Researcher: The target is the antitoxin SocA-like Panacea domain-containing protein from Fusobacterium: MSNLDKICSLIFYKDNNISNLVLQKLLYFIQAYSLVKYGKEAFTEEIEAWMYGPVVPEAYYNVKNNNNFYKNNDYQMLDEKTSGIVEEVVDVFGKINPFVLVDLTHSYSPWKNAWENIGWNAIIDTKDIAEYHRERGNENNGSIF

The starting minibinder is: SAIRSLIRELRRAVGTTDPEVVRRAFEAIVRRRAREGEEELLALLPHTDYVVDQHIQLRRALQ

Predicted complex (target, then binder):
């Protein structure tokens, strides 16, 4: 059982009606936050550039094929540090207008660079995510988003 | 950007979540923009099913 499975389980536990599109944006924010705060990935699965912003294809297809795939108790096995990140990201971003979430991720260089250099399905380099959001925090009074 | 502008145009053009209506509108917008100079947008057409799925999810989340 992956950390991605546990993270998605917690997201759906906190908001059972989260759409697959919003799920993908929250996963990007969770990964960025973990990379900046703890210097490590929250999950190891790849993040790709799609037209509507970053997507974790493994999570995308699991939910698309079965809406209830992550509606379980797997979140109970997630570590405290990662759980705290997930809860904060869901609380801050989970009810935001999804067009705003798409626009935010479009404005960040990790998505833009992958999209403009390669296009759809380009892997977004986690090193780029860490560097961009760390620098954004330095320039934006601690706010990495 | 061309992508953000395209998403907004699709949102304005389609008020429903019927997949075939969304698909037809997306393809028509892409082909029209390509004729008007944005030929790179034609590369989106192979991914139409994902555009339709994500667009519908966007609209349902607003309701």
């Amino acid at each position: 059982m992956s950390n991605l499975d546990k993270i998605c389980s917690l997201i759906f536990y906190k908001d059972n009606n989260i759409s697959n599109l919003v799920l993908q944006k929250l996963l990007y924010f969770i990964q960025a936050y973990s990379l900046v705060k703890y210097g490590k990935e929250a999950f190891t699965e790849e993040i790709e550039a799609w037209m509507y912003g970053p997507v974790v294809p493994e999570a995308y297809y699991n939910v698309k094929n079965n809406n209830n795939f992550y509606k379980n108790n797997d979140y109970q096995m997630l570590d405290e540090k990662t759980s705290g990140i997930v809860e904060e990201v869901v609380d801050v971003f989970g009810k935001i207008n999804p067009f705003v979430l798409v626009d935010l991720t479009h404005s960040y260089s990790p998505w833009k660079n992958a999209w403009e250099n390669i296009g759809w399905n380009a892997i977004i380099d986690t090193k780029d995510i860490a560097e961009y959001h760390r620098e954004r925090g330095n320039e934006n009074n601690g706010s990495i988003f | 950007s061309a992508i953000r502008s395209l998403i907004r145009e699709l949102r304005r053009a389609v008020g429903t979540t019927d997949p075939e209506v969304v698909r037809r509108a997306f393809e028509a917008i892409v082909r029209r923009r390509a004729r008007e100079g944005e030929e790179e947008l034609l590369a989106l057409l192979p991914h139409t099913d994902y555009v339709v799925d994500q667009h519908i999810q966007l609209r349902r989340a607003l309701q």

Modeller: All structures and outcomes here are computed by a prediction model and may differ from real binding.

Researcher: Y50L with V51A in the binder: good idea or bad idea?

Modeller: Bad idea; predicted binding drops sharply. In the parent sequence, Tyr50 lies against the target's Trp50, Tyr60 and Trp120 and hydrogen-bonds to Tyr61, while Val51 meets Met51 and Trp120. With both side chains shortened, the variant finds no reliable placement, and neither mutation can be blamed alone.

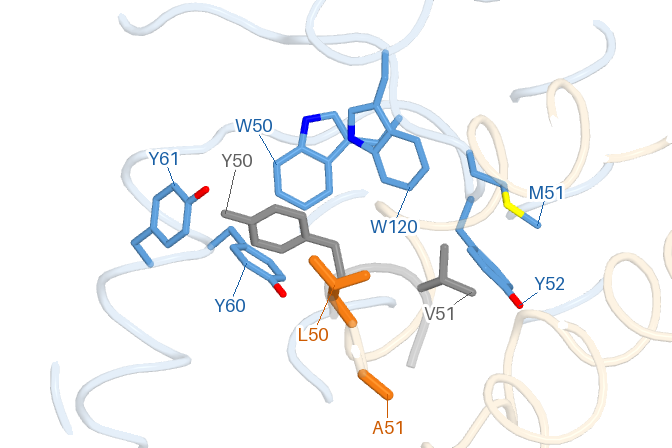
Y50L and V51A overlaid on the parent's pose near target Trp50, Met51 and Trp120, with old side chains gray, new ones orange and target residues blue. Here and below, any dashes link polar atoms that lie close in one sampled model; only those that persist from model to model count as bonds in the text.

Researcher: Does combining I3V, I7F and Q54V make a stronger binder or a weaker one?

Modeller: A much weaker one, by prediction. Val3 keeps the target's Met51 and Trp115, but Phe7 loses Met51 and Val54 loses Trp50. The binder's Tyr50 also gives up its hydrogen bond, suggesting a poorer fit across the aromatic patch.

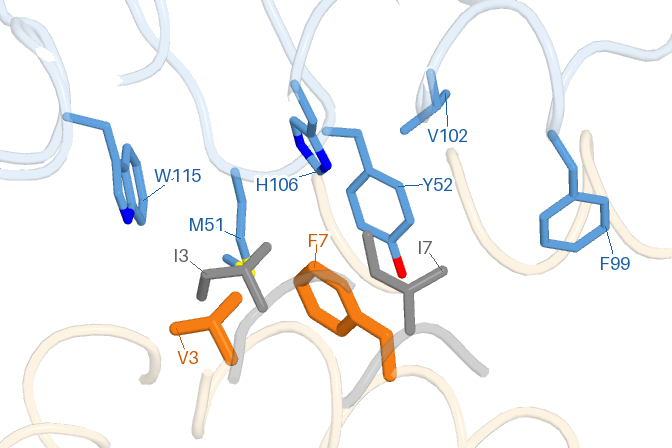
I7F and I3V beside target Met51, Tyr52 and Trp115.

Researcher: Is E39P harmful or helpful to the complex?

Modeller: Very harmful in the model, which finds no convincing pose. Glu39 has no stable contact with the target, so the cause is probably structural: proline lacks a backbone amide hydrogen and may distort the binder's third helix.

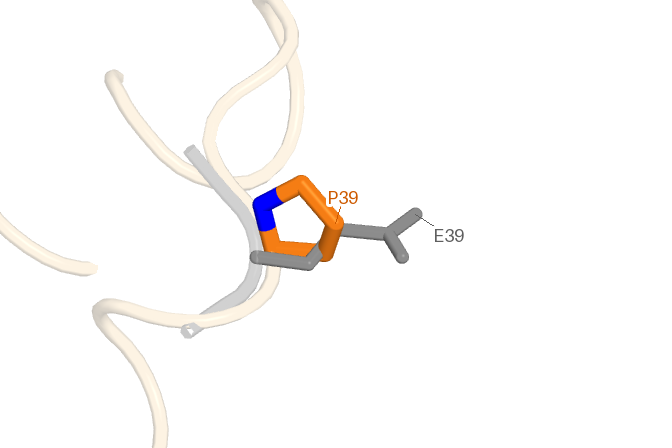
E39P overlaid on the parent's pose, with no target residue close enough to draw.

Researcher: What happens to affinity with L44V and Q57D?

Modeller: Predicted affinity rises, and this becomes the parent sequence. Val44 still touches the target's Trp115 and Trp120. Asp57, in the fourth helix, retains the hydrogen bond to the backbone of target Leu21 and rests against that residue instead of Asn20. The binder's Arg8 also gains a salt bridge to Asp103, which may contribute.

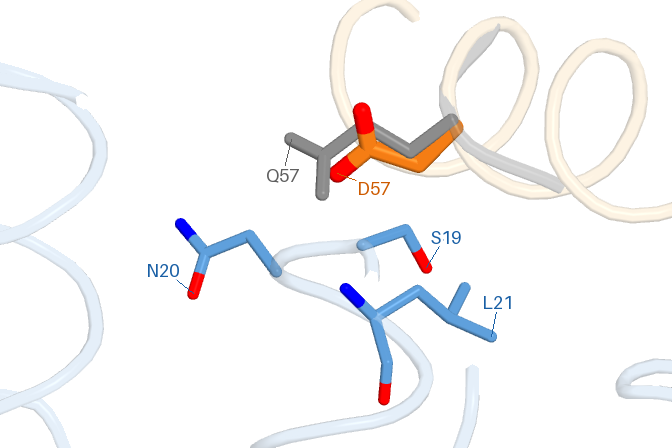
Q57D beside target Ser19, Asn20 and Leu21.

Researcher: Is binding preserved with H47Y and L58F?

Modeller: No, it is predicted to fall steeply. His47, in a binder loop, touches the target's Trp120, and Leu58 sits against Pro98 and Phe99. Neither replacement holds a contact, the pose moves, and the Arg8 salt bridge disappears. The larger rings may not fit.

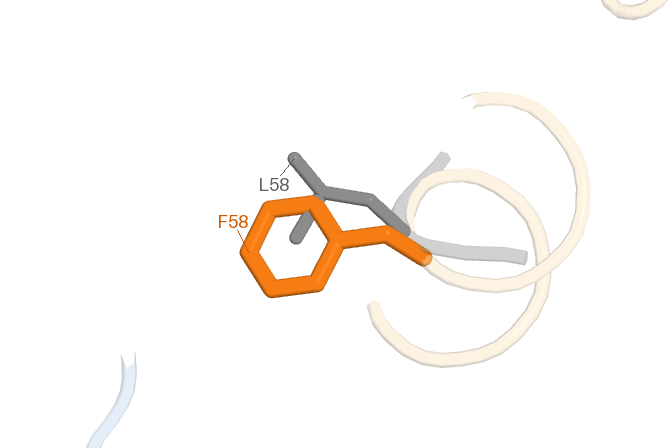
L58F, with the old binder overlaid on the new pose and no target residue close enough to draw.

Researcher: Does Y50A impair binding?

Modeller: No, it improves predicted binding and is carried forward. Ala50 gives up the target's Tyr60 and Tyr61, hydrogen bond included, but keeps Trp50 and Trp120, while the binder's Val51 now reaches Tyr52. A small side chain may let the helix settle better. This also casts suspicion on V51A in the first trial, though leucine at 50 could be at fault.

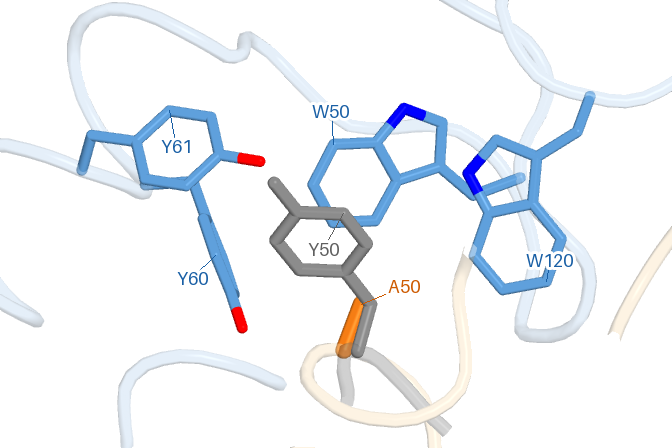
Y50A among target Trp50, Tyr60, Tyr61 and Trp120.

Researcher: Is D49E a good idea or a bad one?

Modeller: Neither, really; predicted binding holds steady. Asp49 has no lasting partner, whereas the longer glutamate forms a salt bridge with the target's Lys64. Exposure to water may make that pairing worth little. The parent sequence stays.

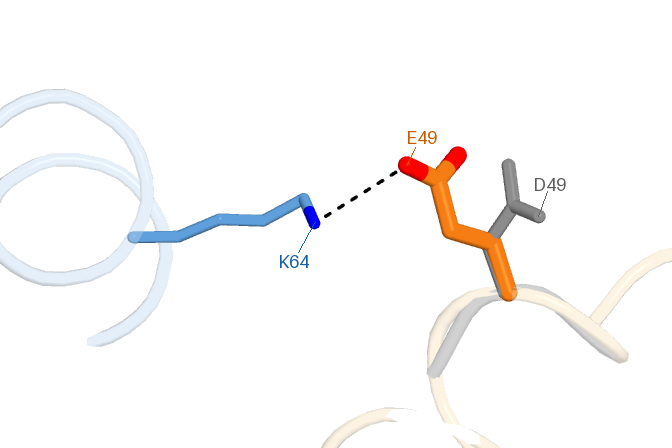
D49E beside target Lys64.

Researcher: Is the L6V, H47A and D57N variant stronger or weaker?

Modeller: Far weaker, the model says. Val6 touches the target's Met51 and Ala47 still meets Trp120, but Asn57 loses the backbone hydrogen bond and only grazes Ser19, Asn20 and Leu21. The binder's Val44 and Val51 both leave Trp120, so the damage may lie there.

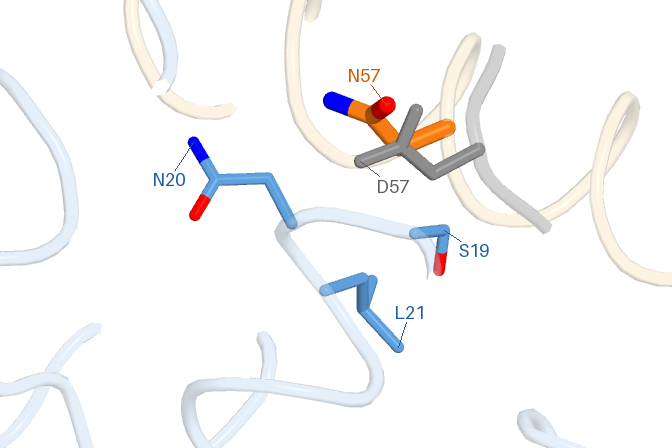
D57N beside target Ser19, Asn20 and Leu21.

Researcher: Is D57L alone harmful or helpful?

Modeller: Roughly neutral in the prediction, and it is not kept. Leucine cannot make the aspartate's hydrogen bond, but lies against the target's Asn20 and Leu21. That bond therefore seems dispensable, at least when nonpolar contact replaces it.

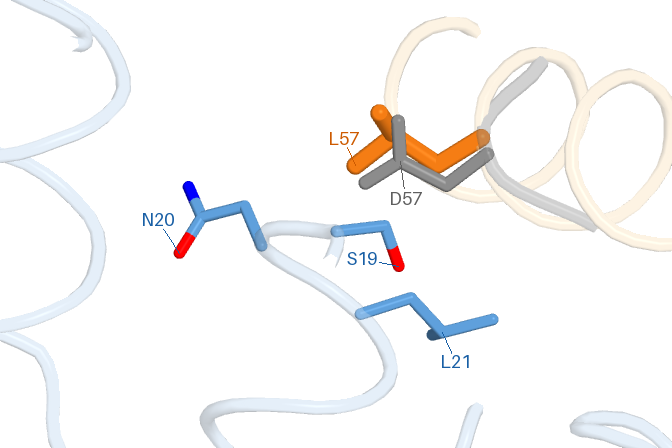
D57L beside target Ser19, Asn20 and Leu21.

Researcher: What happens to affinity with I7Y, L10Y and A50E?

Modeller: Predicted affinity falls despite new contacts. Tyr7 extends to the target's Val102 and His106, Tyr10 leans more fully on Tyr52, and Glu50 hydrogen-bonds to Tyr61 but loses Trp120. The binder's Val44 leaves Trp115, and its Arg4 approaches the like-charged Lys112. Those costs may outweigh the gains.

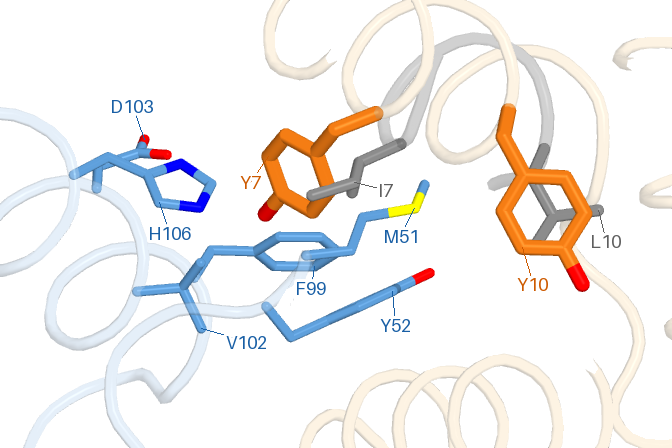
I7Y and L10Y near target Met51, Tyr52, Val102 and His106.

Researcher: Is binding preserved with D57I?

Modeller: Yes, essentially preserved in the model, with no change of parent sequence. Isoleucine loses the hydrogen bond and the target's Ser19 but stays against Leu21, again suggesting that nonpolar contact suffices here.

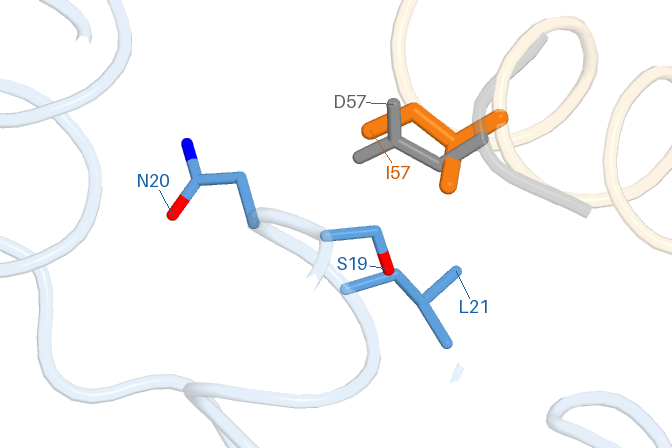
D57I beside target Ser19, Asn20 and Leu21.

Researcher: Do V44L and L62A impair binding?

Modeller: No; predicted binding is left intact, though neither mutation is adopted. Leu44 keeps the target's Trp115 and Trp120 and adds Met51, so either aliphatic side chain seems to suit. Position 62, near the binder's end, has no steady contact before or after.

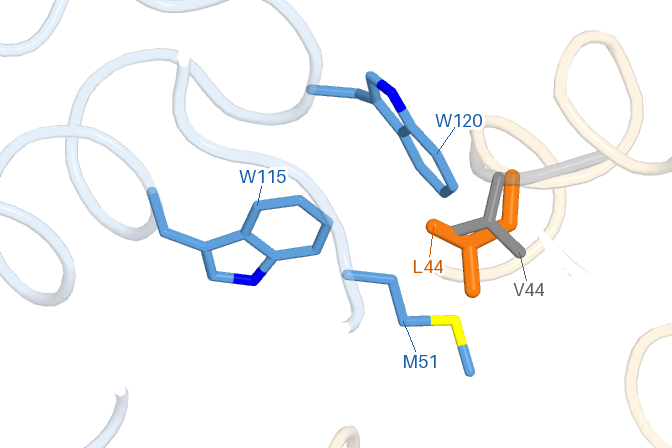
V44L beside target Met51, Trp115 and Trp120.

Researcher: R11G with Q54R: good idea or bad?

Modeller: Bad; modelled binding drops a long way. Gly11 nearly loses the target's Phe99, and glycine tends to destabilize helices. Arg54 adds Trp50 and Tyr60 to the glutamine's contacts, but brings a positive charge near Lys25. The binder's Phe26 also leaves Met51, and Val44 leaves Trp115. Either mutation could be responsible.

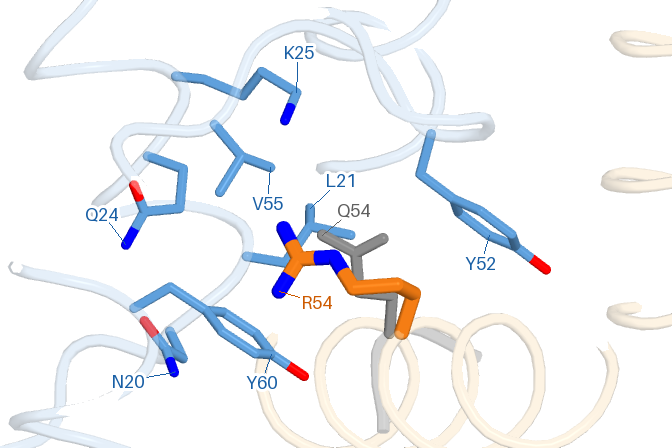
Q54R near target Leu21, Lys25, Tyr52 and Tyr60.

Researcher: Do R11F, D49E and H55N give a stronger binder or a weaker one?

Modeller: A stronger one, as predicted, and all three enter the parent sequence. Phe11 replaces arginine against the target's Phe99, which the binder's Arg8 now touches too. Glu49 pairs with Lys64, and Asn55, like the histidine, only brushes Tyr52. Since D49E alone is neutral, the aromatic pairing is a plausible cause, but no trial isolates it.

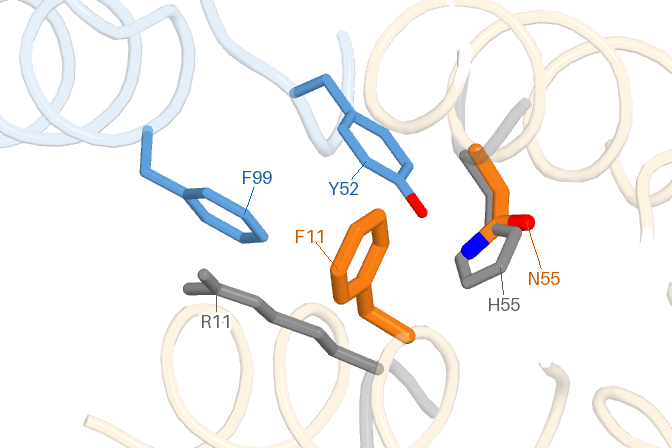
R11F and H55N beside target Phe99 and Tyr52.

Researcher: Is D53Q harmful or helpful?

Modeller: Neither; it is predicted to be about neutral and is left out. Asp53 hydrogen-bonds to the target's Tyr60 and forms a salt bridge with Lys64, while glutamine hardly reaches either. The binder's Asp57 also loses its hydrogen bond. These polar links apparently add little.

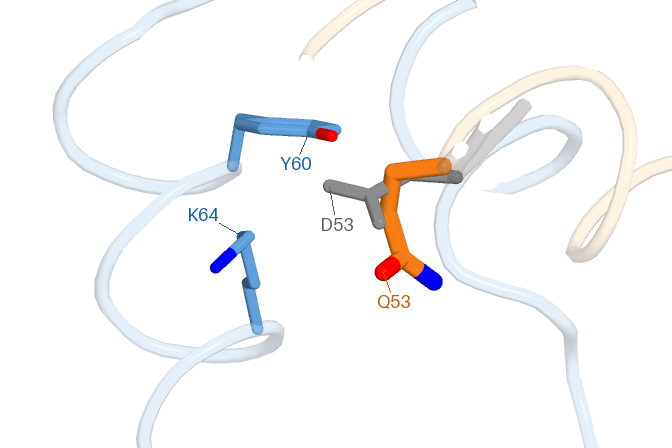
D53Q beside target Tyr60 and Lys64.

Researcher: What happens to affinity with I7Y, R8M and Q54W?

Modeller: Expected affinity falls sharply. Tyr7 trades the target's Met51 for Phe99, Val102 and His106, and Met8 cannot form the salt bridge to Asp103. Trp54 spreads onto Gln24, Trp50, Val55 and Tyr60, while the binder's Leu6 and Val44 lose Met51. The bulky rings may prop the helices away from that methionine.

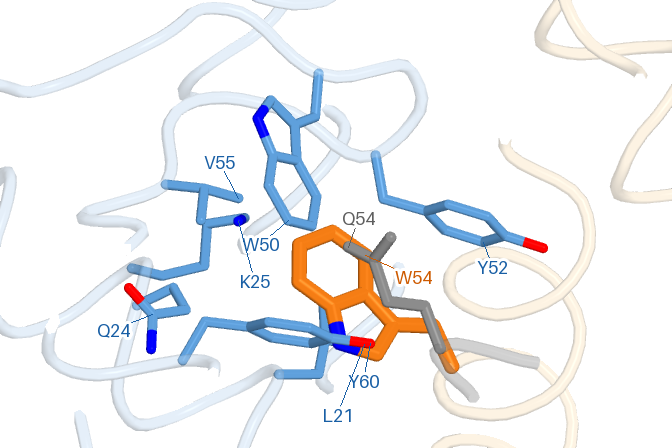
Q54W among target Leu21, Gln24, Trp50, Tyr52, Val55 and Tyr60.

Researcher: Is binding preserved with F11Y, V51L and Q54G?

Modeller: No, predicted binding is greatly reduced, with no dependable pose. In the parent sequence, Phe11 meets the target's Phe99, Val51 sits among Met51, Tyr52 and Trp120, and Gln54 rests against Leu21 and Tyr52. Leucine may crowd its site, and glycine removes a side chain and may loosen the helix, but their effects cannot be separated from the tyrosine's.

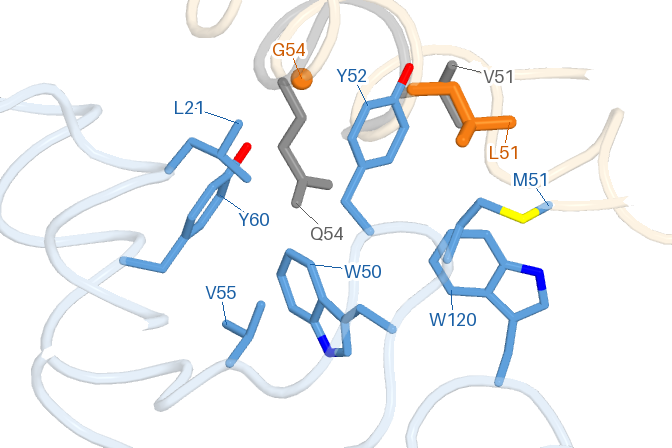
V51L and Q54G overlaid on the parent's pose near target Leu21, Met51, Tyr52 and Trp120.

Researcher: Do D57I and L58K impair binding?

Modeller: Yes, severely in the prediction. Ile57 stays against the target's Leu21, but Lys58 loses Tyr52 and Pro98, keeping Leu21 and Phe99. The binder's Arg8 also parts from Asp103. D57I alone is neutral in an earlier parent sequence, so the likely cause is lysine's charge in a hydrophobic site.

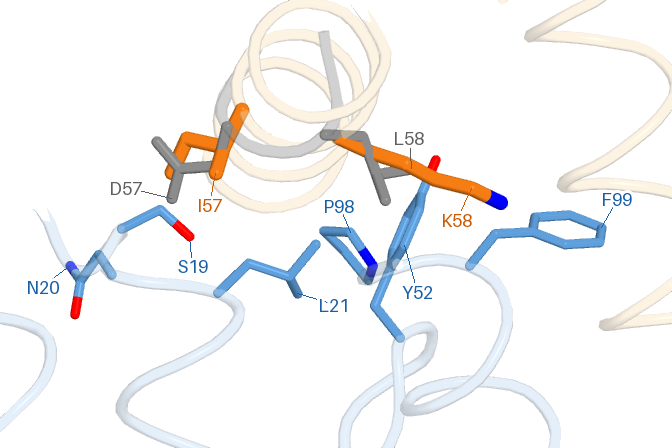
L58K and D57I near target Leu21, Tyr52, Pro98 and Phe99.

Researcher: Which design is best overall?

Modeller: The one carrying R11F, L44V, D49E, Y50A, H55N and Q57D, which has a confidently modelled interface and is predicted to bind far better than the start: SAIRSLIRELFRAVGTTDPEVVRRAFEAIVRRRAREGEEELLAVLPHTEAVVDQNIDLRRALQ

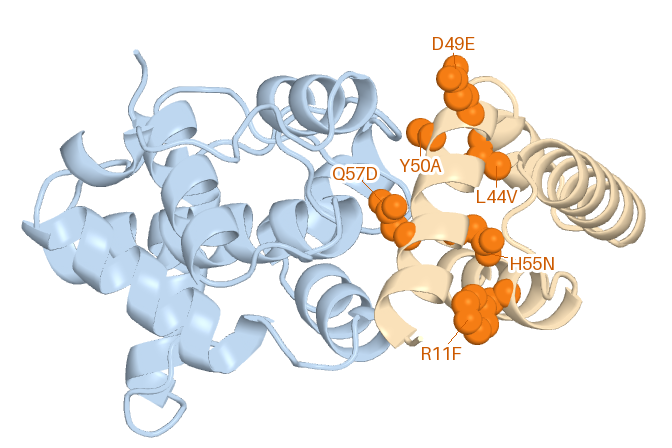
The final complex, with the target pale blue, the binder pale orange and side chains that differ from the start as orange spheres.

Researcher: What does this target want from a binder?

Modeller: The predictions favor close nonpolar contact with the target's Met51, Tyr52, Trp115 and Trp120, supplied by the binder's Ile3, Leu6, Ile7, Phe26, Val51 and valine or leucine at 44, with His47 beside Trp120. They prefer alanine to tyrosine at binder position 50. Around the target's Leu21, Tyr52 and Phe99, they favor Gln54, Leu58 and probably Phe11.

Polar contacts look more negotiable. Binder position 57 accepts aspartate, leucine or isoleucine, and salt bridges to the target's Lys64 change little, although the binder's Arg8 pairing with Asp103 may be worth keeping.

The predictions disfavor proline at binder position 39 and, on the evidence of combined mutations, large rings at 7, lysine or phenylalanine at 58, and replacing Val51 or Gln54. Extra contacts from bulky side chains tend not to pay when the hold on the target's Met51 or Trp115 is lost.